The site on this DUF1918 domain-containing protein from Actinomycetota poses a mixed chemical problem. Mostly loops, it sets hydrophobic side chains among arginines, acids and asparagines, so a binder must cover greasy surface without leaving buried polar groups unpaired.

Target sequence: MEIGTRVEVRNNFDHEWARGFEVIEVDMVSEEPAYRVKRTADGRPLPVWFTEDSIREERRGRGMWWV

Starting nanobody: QVQLQESGGGLVQAGGSLRLSCAASGSISSLNDAGWYRQAPGKQREFVAISLGGFIFYAGSVKGRFTISRDNAKNTVYLQMNSLEPEDTAVYYCNVYQGGTEYWGQGTQVTVSA

Predicted starting complex, target first:
């Protein structure tokens, strides 16, 4: 996943996914990528680094998932 | 301007509980975006919990032991801390994000003895 990708993120409280975020930073220093995101509605960056199991591409954006 | 005041810190034995409060005053419109951070001596400030409307996330080290909540009628954010460990010793700060600005409290000391 690259910077600018629209994503959903999973909270670690009830493990539900939330929409409306965008990748702003990728950290490849460790053995797996970690991601920082911003909320698209107002651009607020979140103070959390998400691992790949807690972040996924938002499916509605390109119409390719209309199928 | 928003002013934040934490309270509820103190000395507690390991295994104990504390509830922190963060009272917001001034030009506050909502507590939809609030969080708790902590800083132990000699360490960088660490994320503890964040609430963004219905989205809640905890640091892995506190998940299952700490709970963030809020009371909008009182303009107050809470952090319930259970099963405290000596490693939880730190100054705890609340913050509120509003209008593109992060507001911070002065902090409250939490000390957990063995």
């Amino acid at each position: 996943m690259e910077i600018g990708t629209r994503v959903e993120v999973r909270n670690n409280f009830d493990h539900e996914w939330a929409r409306g975020f965008e990748v702003i930073e990728v950290d490849m220093v460790s053995e797996e990528p970690a991601y920082r995101v911003k909320r698209t509605a107002d651009g607020r960056p979140l103070p959390v680094w998400f691992t790949e199991d807690s972040i996924r591409e938002e499916r509605r954006g390109r119409g390719m998932w209309w199928v | 301007q928003v002013q934040l005041q934490e309270s509820g810190g103190g000395l507690v034995q390991a295994g104990g509980s504390l509830r922190l409060s963060c009272a917001a005053s001034g030009s506050i419109s909502s507590l939809n975006d609030a969080g708790w951070y902590r800083q132990a001596p000699g360490k960088q400030r660490e994320f503890v919990a964040i609430s963004l409307g219905g989205f809640i996330f905890y640091a892995g080290s506190v998940k299952g032991r700490f709970t963030i909540s809020r009371d909008n009628a009182k303009n107050t954010v809470y952090l319930q801390m259970n099963s405290l460990e000596p490693e939880d010793t730190a100054v705890y700060y609340c913050n509120v994000y509003q209008g593109g600005t992060e507001y911070w409290g002065q902090g409250t000391q939490v000390t957990v003895s063995a």

Every structure and binding outcome here comes from computation, not measurement. Residues are numbered sequentially along each chain, without an antibody scheme, and all changes are in the binder.

## Trial 1

Binder Phe55, in CDR2, rests on target Val9, Asn11, Ala18 and Phe50. Will the target be bound less tightly after p.Phe55Leu?

Prediction: No, about equally tightly. Leucine touches target Ala18 and Phe21, perhaps trading one hydrophobic fit for another. The starting design stays.

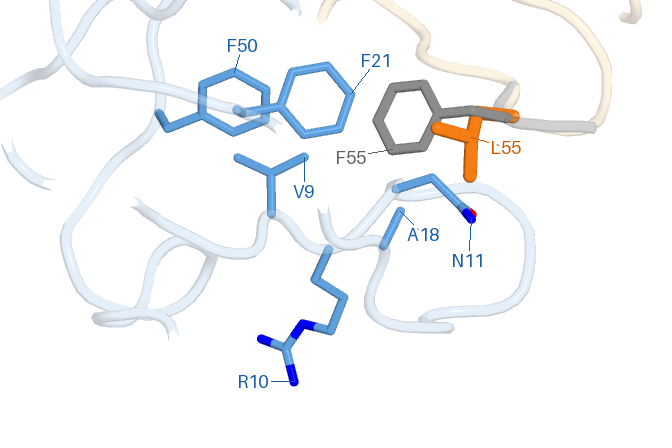
p.Phe55Leu, with the old side chain gray, the new one orange, and target residues, including Ala18 and Phe21, blue. Throughout, dashed lines are the polar contacts of just the one model drawn; only those that persist from model to model count as bonds in the text.

## Trial 2

Binder Asp33, in CDR1, forms salt bridges with target Arg39 and Arg44, while Phe57, in CDR2, contacts target Asn11, Asn12, Val48 and Phe50. Do p.Asp33Gln and p.Phe57His make a poorer binder than the starting design?

Prediction: Yes, a poorer binder, so neither is kept. No reliable pose emerges. Lost charge pairing is a plausible cause, but the changes cannot be separated.

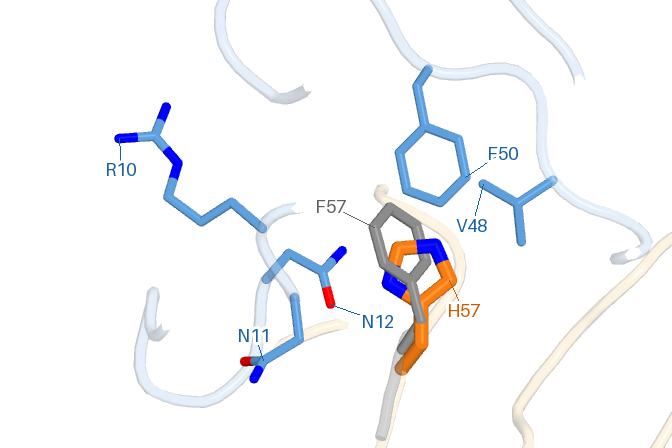
p.Phe57His, overlaid on the earlier pose, near target Asn11, Asn12 and Phe50.

## Trial 3

In the binder's CDR3, Asn95 grazes target Arg44 and Tyr97 lies against it. What outcome is expected from p.Asn95Ser with p.Tyr97Leu?

Prediction: Likely comparable to the starting design, which stays. Serine makes no lasting contact, but leucine still meets target Arg44. Binder Glu102 now pairs with that arginine and binder Phe55 reaches target Leu46, possibly offsetting any loss.

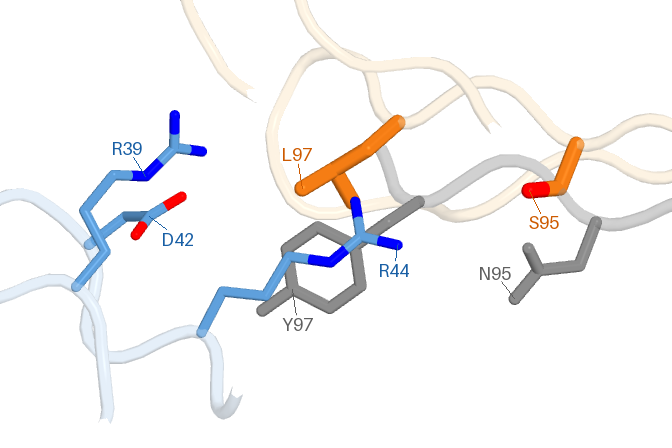
p.Asn95Ser and p.Tyr97Leu near target Arg39, Asp42 and Arg44.

## Trial 4

Binder Tyr58, in CDR2, touches target Phe13 and makes a backbone hydrogen bond to target Asn12; Glu102, in CDR3, brushes target Arg44. Do p.Tyr58Phe and p.Glu102Phe weaken or strengthen binding?

Prediction: They strengthen it, and both are carried forward. Binder Phe58 keeps the tyrosine's contacts, binder Phe102 and Asp33 settle against target Arg44, and binder Phe55 adds target Arg10. Better covering of the arginines may help, though neither change can be credited alone.

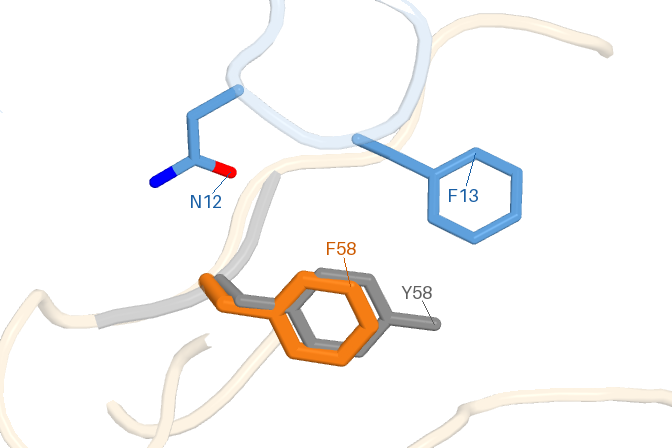
p.Tyr58Phe beside target Asn12 and Phe13.

## Trial 5

Binder Tyr97 leans on target Arg44. Will the target be bound less tightly after p.Tyr97Asp?

Prediction: Yes, far less tightly. The aspartate contacts target Arg44 and forms a salt bridge with it, but binder Asp33 loses its hold there. The new acid seems to compete with an existing partner.

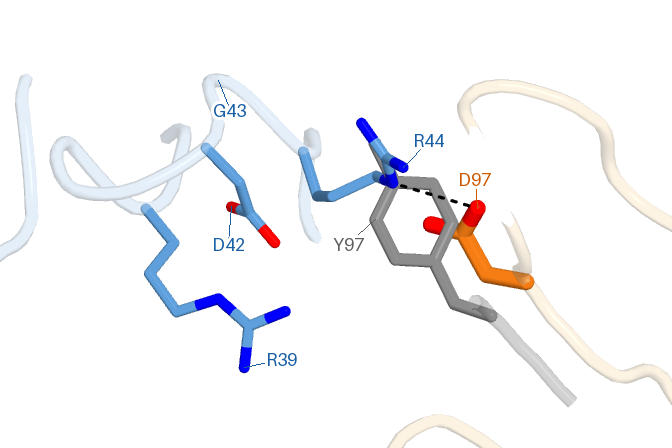
p.Tyr97Asp near target Asp42 and Arg44.

## Trial 6

Binder Leu52, in CDR2, sits against target Leu46. Is the p.Leu52Tyr variant a poorer binder than the best design so far?

Prediction: Yes, a much poorer binder. Tyrosine meets target Arg39 instead, while binder Phe55 gains target Leu46 and loses target Arg10. The ring may be too bulky for leucine's place.

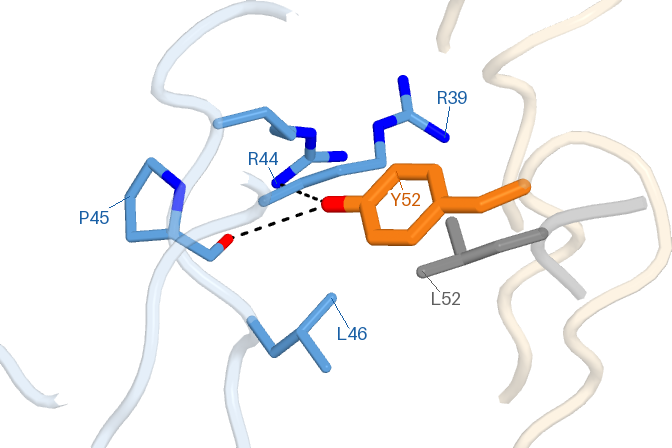
p.Leu52Tyr near target Arg39 and Leu46.

## Trial 7

Binder Leu52 and Tyr97 touch target Leu46 and Arg44, respectively. How should p.Leu52Asn with p.Tyr97Lys compare with the best design so far?

Prediction: Likely severely impaired, with no dependable pose. Asparagine may forfeit a hydrophobic contact and lysine may repel the arginine, but their shares are unknown.

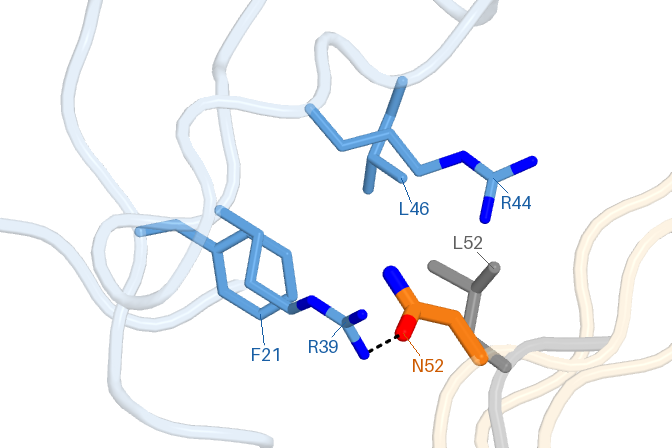
p.Leu52Asn near target Phe21, Arg44 and Leu46.

## Trial 8

Binder Asp33 pairs with target Arg39 and Arg44. Does p.Asp33Met weaken or strengthen binding?

Prediction: It weakens binding greatly, and the binder cannot be placed with confidence. Uncharged methionine cannot form salt bridges, which probably explains the loss.

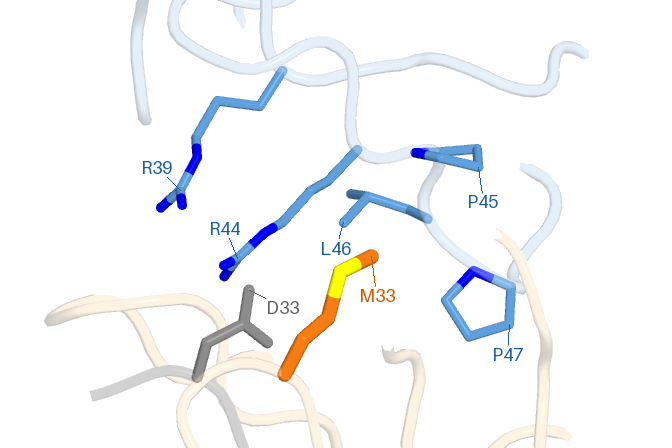
p.Asp33Met beside target Arg39 and Arg44.

## Trial 9

Binder Phe57 contacts target Asn11, Asn12, Val48 and Phe50, and binder Tyr97 contacts target Arg44. Will binding be looser after p.Phe57Leu and p.Tyr97Asp?

Prediction: Yes, looser. Leucine exchanges target Asn12 for Leu46. The new aspartate again takes target Arg44 from binder Asp33, and lies near the like charge of target Asp42. The setback is smaller than with p.Tyr97Asp alone, so leucine may soften it.

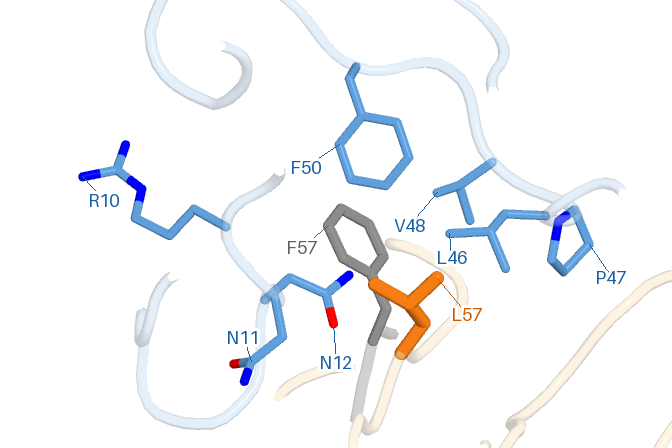
p.Phe57Leu among target Asn11, Leu46, Val48 and Phe50.

## Trial 10

Binder Phe55 covers target Val9, Arg10, Asn11, Ala18 and Phe50. Does p.Phe55Arg give a poorer binder than the best design so far?

Prediction: Yes, far poorer. Arginine retains only target Ala18, and binder Asp33 loses target Arg44. A positive charge probably suits this partly hydrophobic patch beside target Arg10 badly.

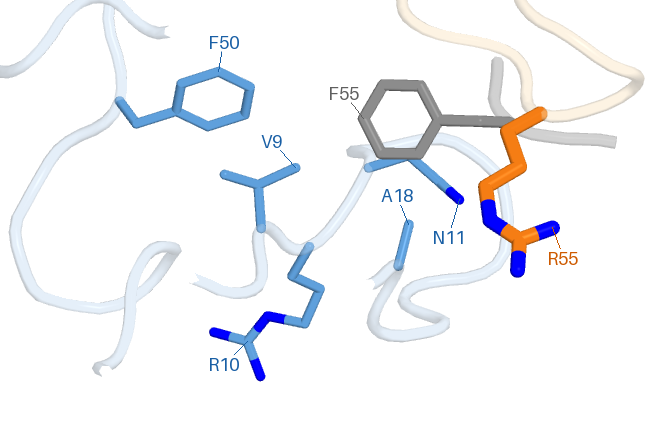
p.Phe55Arg near target Arg10, Ala18 and Phe50.

## Trial 11

Binder Leu52 rests on target Leu46. What is the expected outcome of p.Leu52His?

Prediction: Likely much impaired relative to the best design so far. There is no trustworthy pose to explain why, but a flat, polar ring may be a poor partner for the target's leucine.

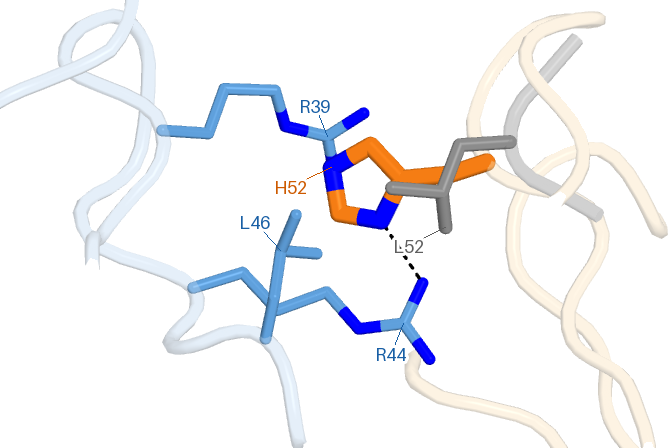
p.Leu52His near target Arg39, Arg44 and Leu46.

## Trial 12

Binder Phe55 spans target Val9, Arg10, Asn11, Ala18 and Phe50. Does p.Phe55Tyr weaken or strengthen binding?

Prediction: It weakens binding. Tyrosine touches only target Ala18, and binder Phe57 swaps target Asn12 for Val9. The added hydroxyl may find no partner and displace the ring.

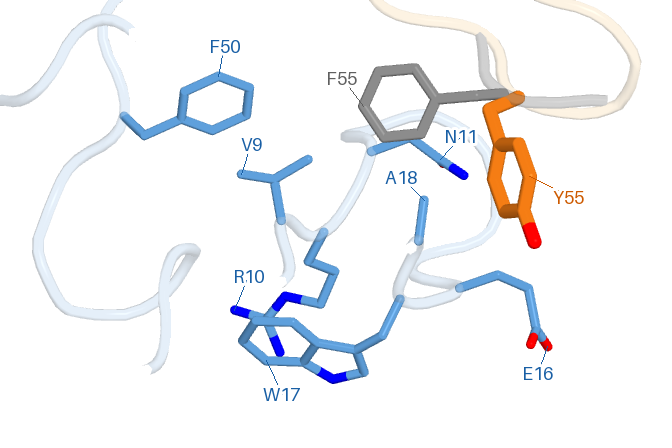
p.Phe55Tyr near target Val9, Ala18 and Phe50.

## Trial 13

Binder Phe55 occupies that same patch around target Val9 and Phe50. Will the target be bound less tightly after p.Phe55Trp?

Prediction: No, more tightly, and the change is carried forward. Tryptophan keeps all of phenylalanine's contacts, adds target Leu46, and hydrogen-bonds to the backbone of target Val9 and Glu16. Indole seems to fit because it combines a broad hydrophobic face with a hydrogen-bond donor.

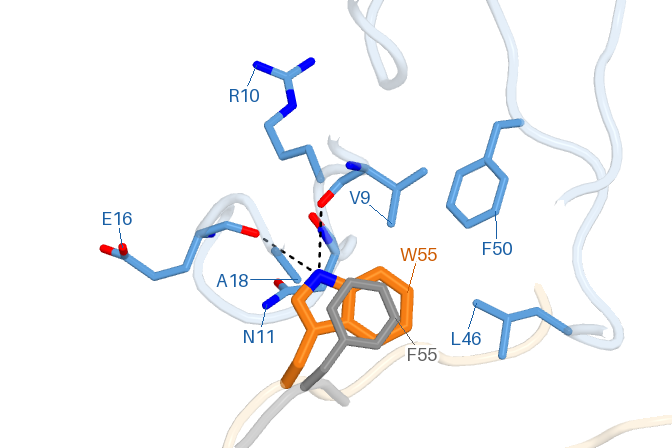
p.Phe55Trp among target Val9, Glu16, Leu46 and Phe50.

## Trial 14

Binder Ile50, in CDR2, touches target Pro47, while binder Trp55 fills the patch around target Val9 and Phe50. Do p.Ile50Asp and p.Trp55Arg make a poorer binder than the best design so far?

Prediction: Yes, much poorer, and its placement is uncertain. Both changes put charge against hydrophobic surface. Arginine at binder position 55 is already unfavorable alone, so the aspartate's cost is unknown.

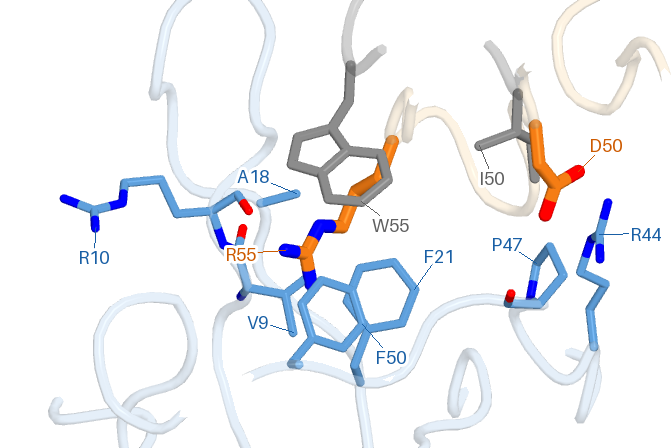
p.Ile50Asp and p.Trp55Arg, overlaid on the earlier pose, near target Pro47 and Phe50.

## Trial 15

Binder Leu52 meets target Leu46, and binder Tyr97 meets target Arg44. What should be expected of p.Leu52Asp with p.Tyr97Thr?

Prediction: Likely greatly impaired binding, with no convincing pose. Burying an acid against leucine may be costly, and threonine may be too short to cover the arginine; neither effect is isolated.

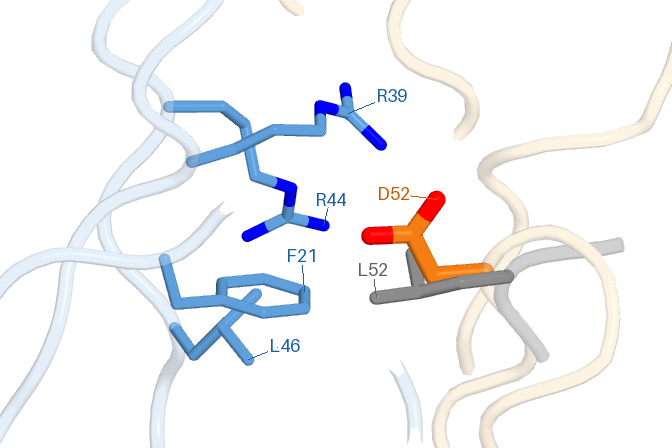
p.Leu52Asp, overlaid on the earlier pose, near target Arg39 and Leu46.

## Trial 16

Binder Asp33 bridges target Arg39 and Arg44, and binder Tyr97 flanks the latter. Do p.Asp33Asn and p.Tyr97Phe weaken or strengthen binding?

Prediction: They weaken it sharply, leaving no reliable pose. Both nearly preserve shape. The missing charge is the likelier cause, given p.Asp33Met, though the lost hydroxyl could contribute.

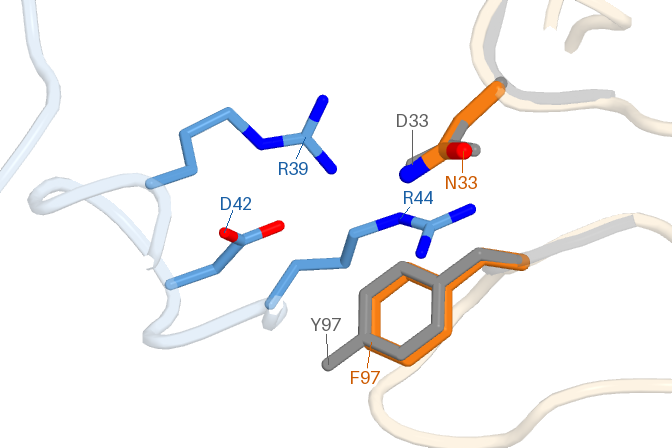
p.Asp33Asn and p.Tyr97Phe, overlaid on the earlier pose, near target Arg39 and Arg44.

## Trial 17

Binder Phe57 lies against target Asn11, Asn12, Val48 and Phe50. Will the target be bound less tightly after p.Phe57Thr?

Prediction: No, more tightly, and the change is kept. Threonine gives up target Val48 and Phe50, still touches target Asn11, and hydrogen-bonds to the backbone and side chain of target Asn12. Binder Ile56 gains a backbone hydrogen bond to target Asn11, while binder Trp55 loses its bond to target Val9. The new polar pairing apparently outweighs these losses.

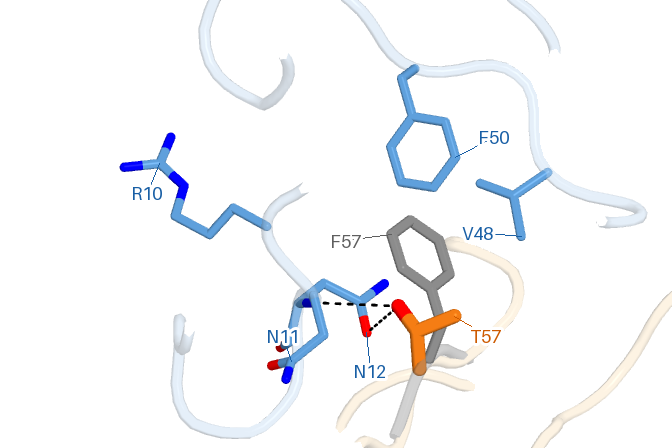
p.Phe57Thr beside target Asn11 and Asn12.

## What the target wants

The best design overall carries p.Phe55Trp, p.Phe57Thr, p.Tyr58Phe and p.Glu102Phe. It is predicted to bind far better than the start, through a confidently modelled interface.

Final sequence: QVQLQESGGGLVQAGGSLRLSCAASGSISSLNDAGWYRQAPGKQREFVAISLGGWITFAGSVKGRFTISRDNAKNTVYLQMNSLEPEDTAVYYCNVYQGGTFYWGQGTQVTVSA

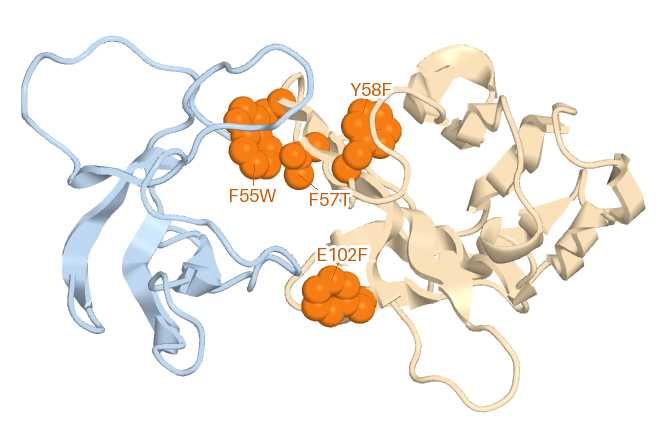
The final complex, with the target pale blue, the binder pale orange and the changed side chains as orange spheres.

The predictions favor an aspartate at binder position 33, paired with target Arg39 and Arg44, and uncharged bulk around the latter from binder Tyr97 and Phe102. The gain with binder Phe102 is seen only together with Phe58, which covers target Phe13.

In CDR2, they favor leucine at 52 against target Leu46, tryptophan at 55 across the patch around target Val9 and Phe50, and threonine at 57 to hydrogen-bond with target Asn12. Binder Tyr37, Phe47 and Ile50 surround target Pro47, though none is tested alone.

They argue against neutralizing binder Asp33, adding a rival acid at 97, putting rings or polar groups at 52, or placing arginine or tyrosine at 55.